The target is a YhcH/YjgK/YiaL family protein from Enterobacterales.

Target sequence: LHTQPPDALRPEVHRQNVDVQFLVSGTELIGVAADSGDNVVHQELLAQRDILFYQDVADESWLTMQPGNFAVFFPQDVHRTACINQRPSEIRKVVVKIPLASFSA

Starting minibinder sequence: MKIRIKRYKIKNNYFISIKINGNKIFFRANSSESRLARKVIAKILLAAEGPSPALLKALEKIDKALEKLIKDIGKENLEAEIEVDD

Here is the predicted structure of the unmutated complex.
């Protein structure tokens, strides 16, 4: 997986899972914003893959990820991952989706 | 073990970072998701560090610290440090 400019990447959100990402190697920036509900949808795949892509999102805060870092995205967290940090990089990461239903028992 | 928990602001969003050994965990602080966040953090720490008496004891302290830090008590940068003997 190669990092790309933010303009080439869509912010996304998950409605039924918590998204846990662990960076194994490389570096990336991740844009994070609260899901306002007002973003224009780019692609809706909620029933198929539990993912909703927005065209863009305002007020992104940027996290710098290094190897050994975890980032956690809850359903209200819009996130744009794999963004270039200073220069393009190959990254390896582990992504674990935890169903919200697993916490209601 | 020594655990450092910070709450800080980037632009218009608050974040919490938890540093433990060689790992750091980031998430956006949102009071409406406080209980979910605290459960997920506990799950990650148990998976990453393995259960031990020290970690189980630390998890109670971490939970209390996160509950406070997620509530947004009016300061931009807050820090908590937790130390539990191994």
């Amino acid at each position: 997986l190669h990092t790309q400019p933010p303009d080439a990447l869509r912010p996304e959100v998950h409605r039924q899972n918590v998204d846990v990402q662990f960076l194994v190697s490389g570096t990336e920036l991740i844009g994070v914003a609260a899901d306002s509900g007002d973003n224009v949808v780019h692609q809706e795949l909620l029933a198929q893959r539990d993912i909703l892509f927005y065209q863009d999102v305002a007020d992104e805060s940027w996290l710098t990820m290094q190897p050994g870092n975890f980032a956690v995205f809850f359903p209200q967290d819009v996130h744009r991952t794999a963004c270039i940090n200073q220069r393009p990089s190959e990254i390896r990461k582990v992504v674990v989706k935890i169903p919200l239903a697993s916490f209601s028992a | 073990m020594k655990i450092r928990i910070k709450r800080y602001k980037i632009k218009n969003n608050y974040f919490i970072s938890i540093k433990i050994n060689g790992n750091k965990i980031f998430f956006r602080a949102n009071s409406s998701e406080s209980r979910l966040a605290r459960k997920v953090i506990a799950k990650i720490l148990l998976a990453a560090e393995g259960p031990s008496p020290a970690l189980l004891k630390a998890l109670e302290k971490i939970d209390k610290a996160l509950e406070k830090l997620i509530k947004d008590i009016g300061k931009e940068n807050l820090e908590a440090e937790i130390e539990v003997d191994d």

All structures and outcomes described here are computational predictions, assessed at the binding interface, and none has been measured.

Consider N to S at position 23 together with V to L at position 40. Relative to the starting design, which remains the parent, predicted affinity is lowered. In the binder's third strand, S23 only grazes target F70, against which N23 rests. In its first helix, L40 exchanges target V18 and F74 for V20 and V72, while binder L36 and I44 lose some packing. Either the shorter strand residue or the rearranged helix face could be responsible.

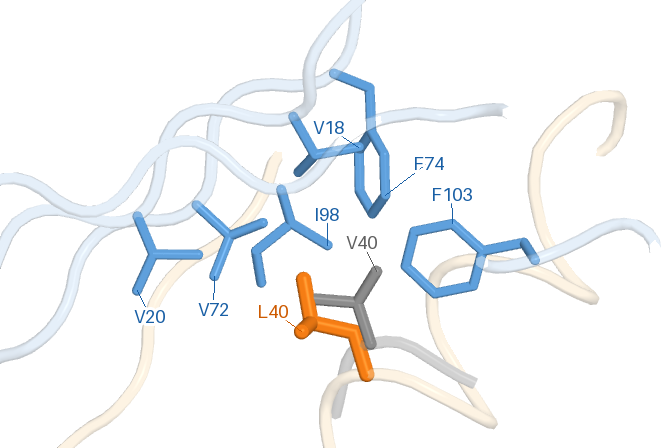
V to L at position 40, with the old side chain gray, the new one orange and target residues, including V18, V20, V72 and F74, blue. Here and below, any dashes link polar atoms that lie close in one sampled model; the text counts only contacts that most of the models share.

Introduced together, N to K at position 13 and F to R at position 26 are a large setback for predicted binding. In the parent, N13 hydrogen bonds to target S61 and the backbone of D59, and F26 lies against target M65 and N69. The mutant cannot be placed reliably on the target, so there are no new contacts to explain the loss.

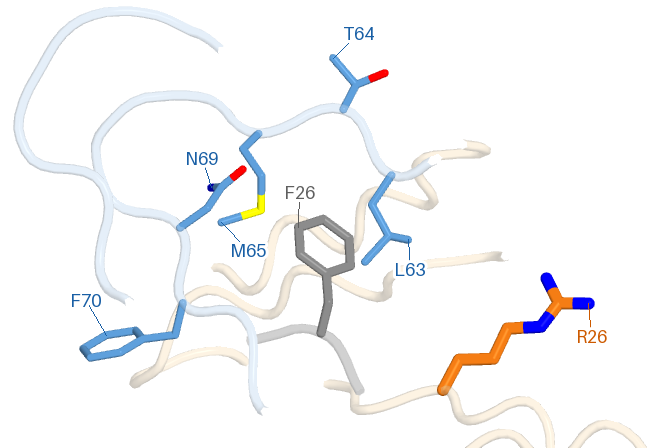
F to R at position 26, laid onto the parent's pose near target L63, M65 and N69.

The model suggests that I to F at position 25, R to H at position 28 and V to Y at position 40 leave affinity lower than before. Binder F25 still meets target F70, but H28 replaces the salt bridge to target D77 with a hydrogen bond, and Y40 trades target V18 for L100. Hydrogen bonds from binder positions 28, 30 and 32 to target Q76 also disappear, so a weakened polar network is a plausible cause.

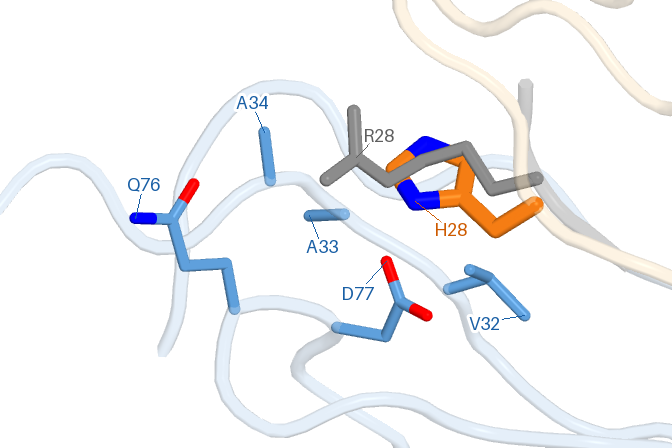
R to H at position 28, with target V32, A34, Q76 and D77.

Consider K to L at position 24 and A to L at position 37. Predicted affinity is neither raised nor lowered, and the parent is kept. Binder L24 retains the backbone pairing with target F70, loses that with G68 and leans on N69, while binder L37 meets target F74 as the alanine does. With a few neighboring contacts lost, the added hydrophobic bulk brings no evident net gain.

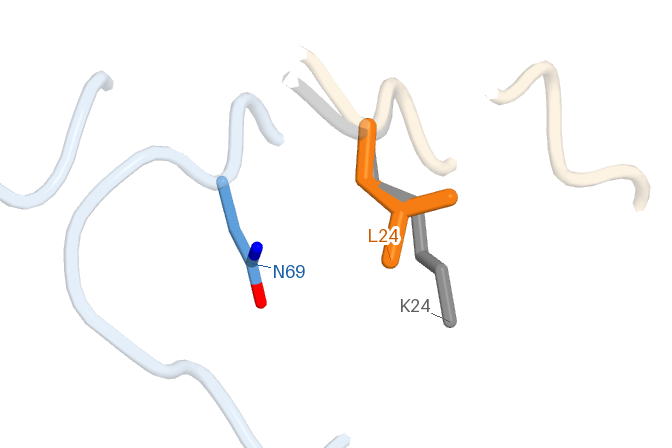
K to L at position 24, beside target N69.

Introduced into the parent, N to K at position 13, F to R at position 15 and E to L at position 33 are a severe setback for modelled binding. No dependable arrangement of the complex emerges. The parent's F15 covers target V32, S61 and L63, a largely nonpolar patch that would probably accommodate a charge poorly. Both mutants carrying K13 fare badly, which casts suspicion on that lysine without isolating it.

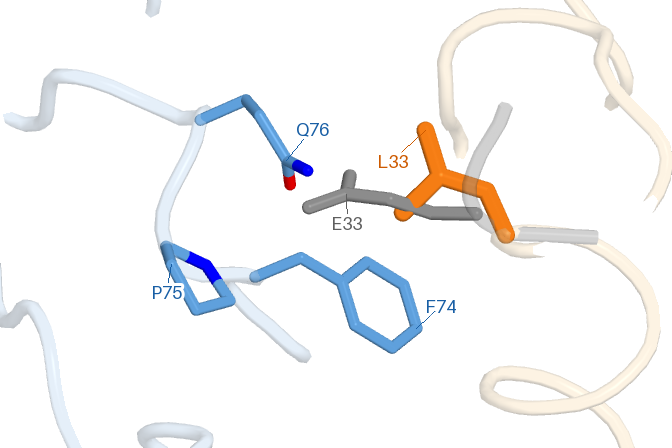
E to L at position 33, with target F74, P75 and Q76.

The model suggests that N to F at position 13 with R to T at position 28 leaves affinity lower. Binder F13 gives up the asparagine's hydrogen bonds to lie across target V32, A33, A34 and S61. Binder T28 hydrogen bonds to target D77 but cannot form a salt bridge. As with histidine here, the bonds from binder positions 28, 30 and 32 to target Q76 vanish, suggesting that the long arginine helps to position the adjoining loop.

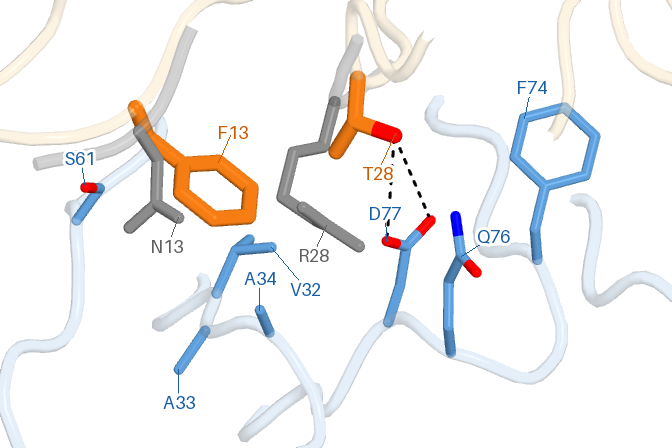
N to F at position 13 and R to T at position 28, with target V32, S61, Q76 and D77.

Consider K to R at position 11, K to R at position 24 and S to A at position 32. Computed affinity is essentially that of the parent. Binder R11 swaps contact with target D59 for a hydrogen bond to the backbone of target E60, and binder R24 preserves the pairing with target G68 and F70. Binder A32 loses the serine's bond to target Q76, which therefore seems dispensable.

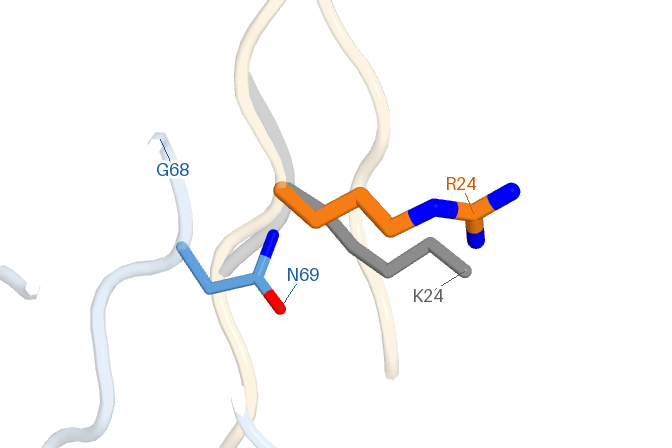
K to R at position 24, with target G68 and N69.

Introduced together, I to M at position 10, F to L at position 15 and F to R at position 26 are neutral for predicted binding. Binder M10 keeps its hold on target S61, although L15 only skims the patch that phenylalanine covers. Binder R26 maintains the backbone pairing with target F70 and V72 and adds hydrogen bonds to N69 and the backbone of T64, perhaps compensating. Since arginine is tolerated here, K13 becomes the likelier cause of the loss when the two are combined.

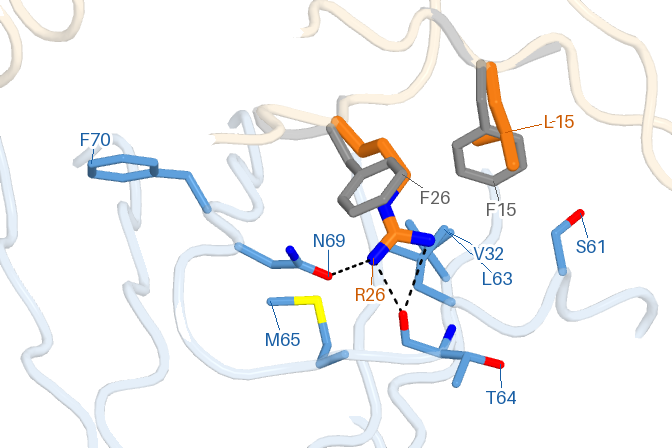
F to R at position 26 and F to L at position 15, with target V32, L63, T64 and N69.

The model suggests that R to E at position 28, L to T at position 36 and V to F at position 40 leave affinity far lower than before. Without a credible bound structure, only the parent's contacts offer guidance. Binder E28 would set a negative charge beside target D77, and T36 would present a smaller, more polar group to target V18, F74, L100 and F103. The share of each mutation is unknown.

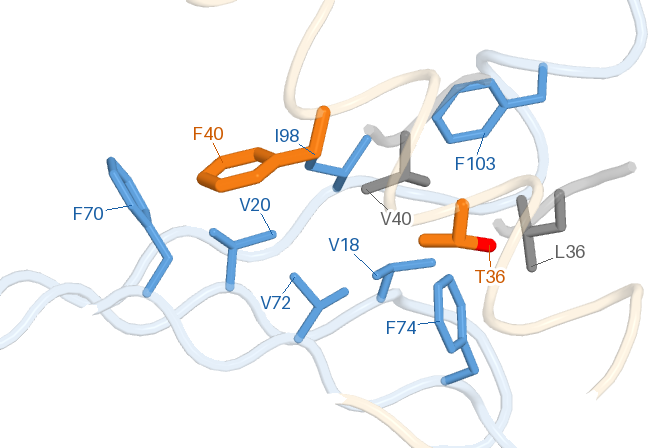
V to F at position 40 and L to T at position 36, laid onto the parent's pose near target V18, F74 and F103.

Consider N to L at position 13, F to S at position 15 and I to Y at position 25. Relative to the parent, predicted affinity is sharply lowered. Binder Y25 still rests on target F70, but L13 cannot reproduce the asparagine's hydrogen bonds, and S15 no longer engages target V32, S61 or L63. The binder's second strand thus loses polar and nonpolar attachments at once, which may explain the size of the drop.

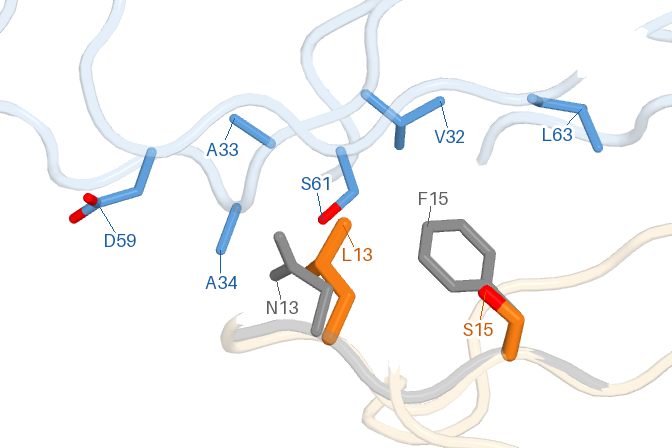
N to L at position 13 and F to S at position 15, with target V32, D59, S61 and L63.

Introduced into this binder, V to F at position 40 and I to M at position 44 make a neutral change for modelled binding. Binder F40 reaches further across the hydrophobic face, adding target V20, V72 and I98. Meanwhile binder M44 releases target V20, and binder L36 releases target V18. The larger ring appears to redistribute packing along the helix without strengthening it.

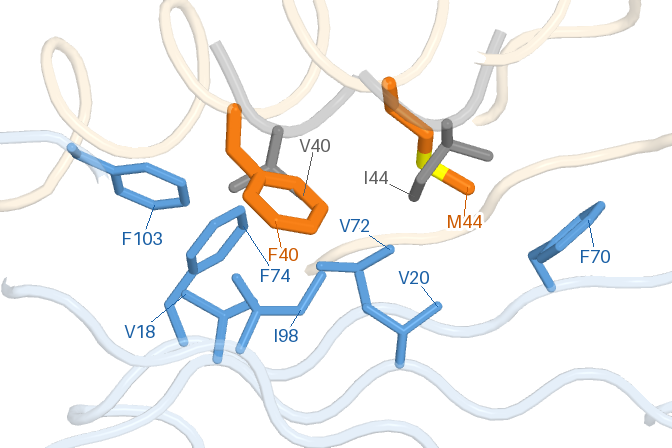
V to F at position 40 and I to M at position 44, with target V18, V20, F70, V72 and I98.

The model suggests that I to L at position 10, G to D at position 22 and K to E at position 24 leave affinity where it was, so the starting design is still the parent. Binder L10 keeps its backbone bond to target S61, and D22 stays at the fringe near target G68. Despite the reversed charge, binder E24 still pairs with target G68 and F70, as befits a contact made through the backbone.

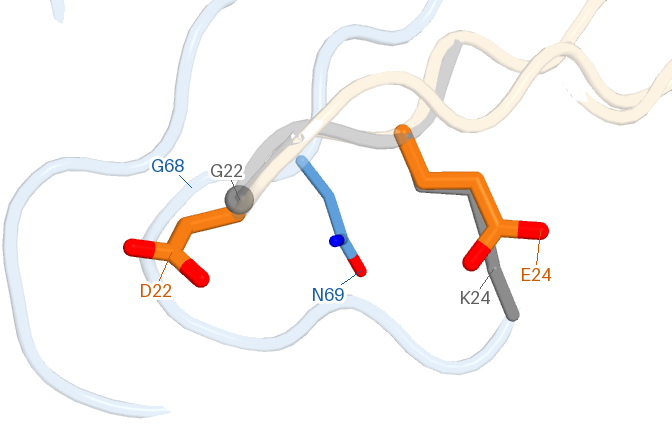
K to E at position 24 and G to D at position 22, with target G68 and N69.

Consider I to L at position 20 and E to Y at position 33. Predicted affinity is raised, and this mutant becomes the parent. Binder position 20 makes no lasting target contact with either residue, which points to the tyrosine, though an indirect effect of L20 remains possible. Binder E33 holds a negative charge near target D77, whereas Y33 removes it and lies against target F74, P75 and Q76. Relief of repulsion and broader packing plausibly outweigh the hydrogen bonds to target Q76 lost from binder positions 32 and 33.

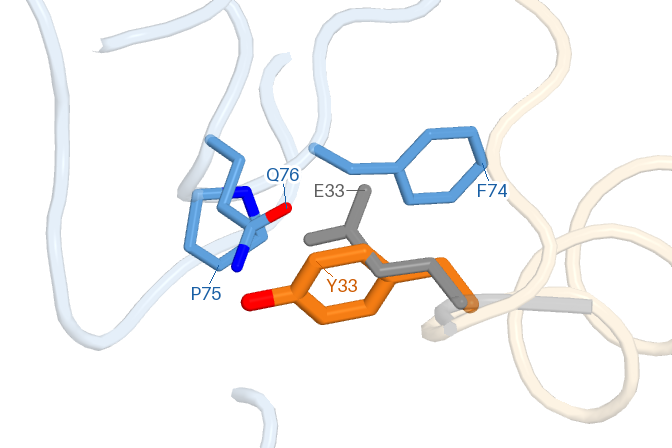
E to Y at position 33, with target F74, P75 and Q76.

Introduced into the new parent, I to L at position 10 and K to G at position 11 are neutral for predicted binding and are not retained. Binder L10 keeps the backbone bond to target S61 without the isoleucine's packing, and G11 gives up contact with target D59. Neither lost contact seems to contribute much.

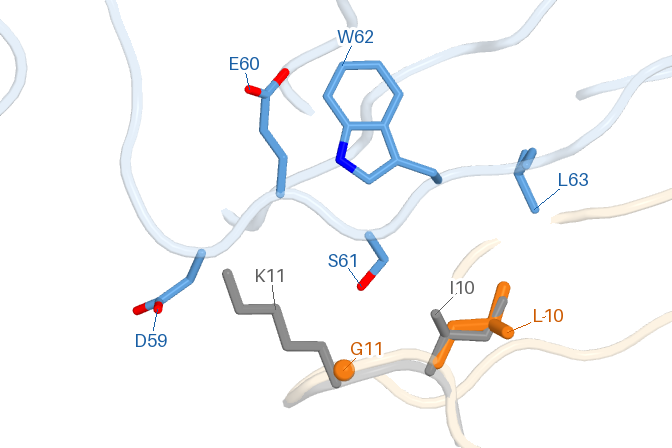
I to L at position 10 and K to G at position 11, with target D59, E60 and S61.

The model suggests that I to N at position 25, N to R at position 30 and V to A at position 40 leave affinity much lower. Binder R30 keeps a hydrogen bond to target Q76. However, N25 puts a polar amide against the ring of target F70, and the small A40 loses target V18 and V72 while meeting F74. Binder K24 also loses its pairing with target G68. Poorer coverage of the hydrophobic face is a likely explanation.

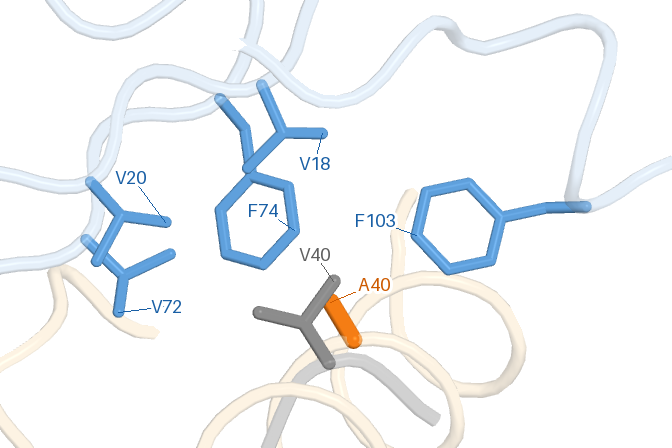
V to A at position 40, with target V18, V72, F74 and F103.

Consider I to E at position 25, F to Y at position 27 and L to M at position 36. Computed affinity is greatly lowered. Binder Y27 shifts from target F74 to V72, and both M36 and V40 of the binder lose target V18. Binder E25 remains against target F70, where shielding a carboxylate from water should be costly. This agrees with the result for N25, although neither mutation is tested alone.

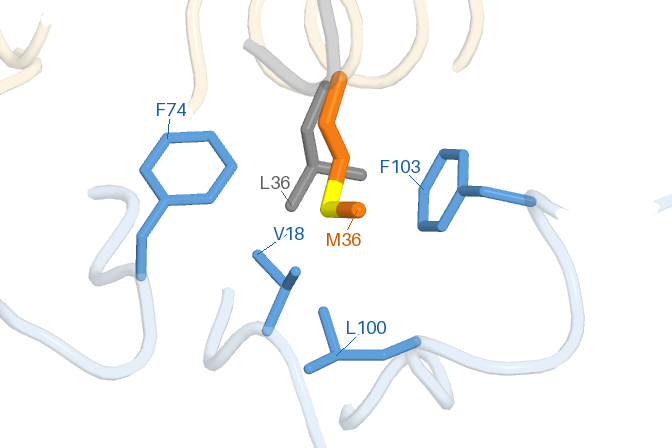
L to M at position 36, with target V18, F74, L100 and F103.

Introduced together, N to K at position 12, K to E at position 24 and L to I at position 36 are an improvement for predicted binding, and all are carried forward. Where binder N12 only brushes target D59, K12 forms a salt bridge with it. Binder E24 preserves the backbone pairing, and I36 keeps target F74 and F103 while releasing V18 and L100. Binder R35 gains a hydrogen bond to the backbone of target F103, and N13 loses its bond to that of target D59. The salt bridge is the most plausible source of the gain, but it is not isolated.

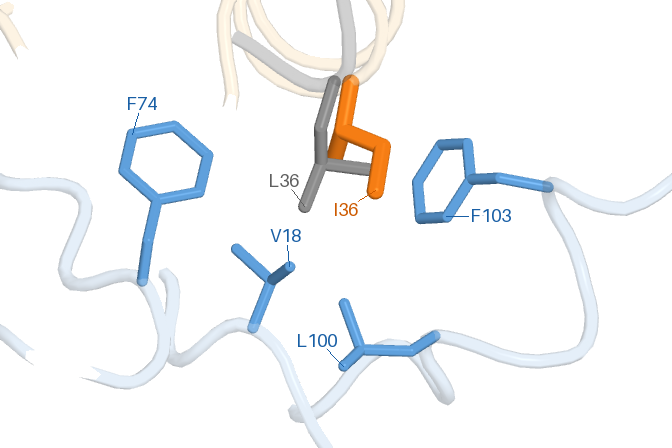
L to I at position 36, with target V18, F74, L100 and F103.

The model suggests that I to V at position 41 and E to K at position 60 leave affinity unchanged, and the parent stands. These residues lie in the binder's first and second helices, and neither engages the target consistently before or after mutation, which presumably explains the lack of effect.

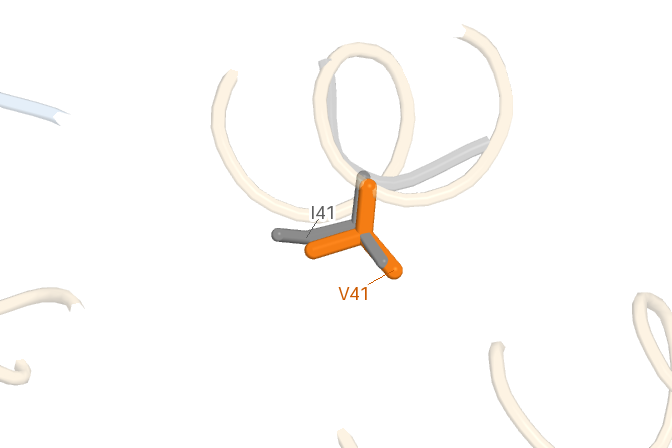
I to V at position 41, with no target residue near enough to be drawn.

The best design overall carries K12, L20, E24, Y33 and I36. Its interface is confidently modelled, and it is predicted to bind better than the starting design.

Final sequence: MKIRIKRYKIKKNYFISIKLNGNEIFFRANSSYSRIARKVIAKILLAAEGPSPALLKALEKIDKALEKLIKDIGKENLEAEIEVDD

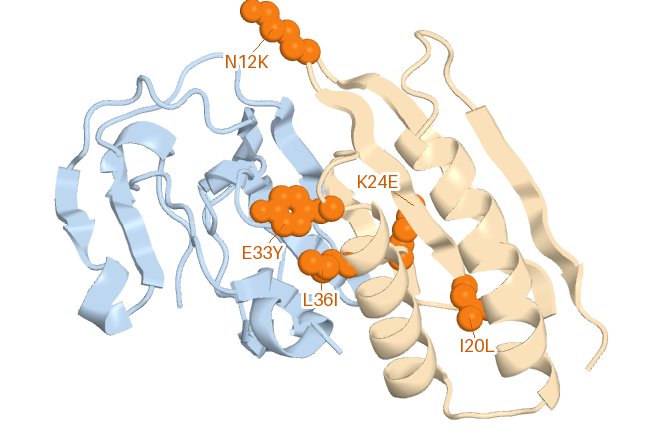
The final complex, with the target pale blue, the binder pale orange and the side chains that differ from the start as orange spheres.

Taken together, the predictions favor a binder whose third strand pairs with the backbone of target G68, F70 and V72 through positions 24 and 26, where the side chains can vary. Around this pairing they favor hydrophobic residues: F15 against target V32 and L63, I25 against target F70, and helix positions 36, 40 and 44 over target V20, V72, F74 and F103. Medium-sized aliphatic side chains appear sufficient on the helix, where extra bulk brings no predicted gain.

At the polar margins, the predictions favor binder K12 and R28 opposite target D59 and D77, N13 as a hydrogen-bonding partner for target S61, and an uncharged aromatic residue at position 33 beside target F74, P75 and Q76. With the caution that the mutations come in groups, they argue against replacing binder N13 or R28, placing acidic side chains near target D77, putting polar or charged residues at binder positions 15 and 25, or shrinking position 40 to alanine.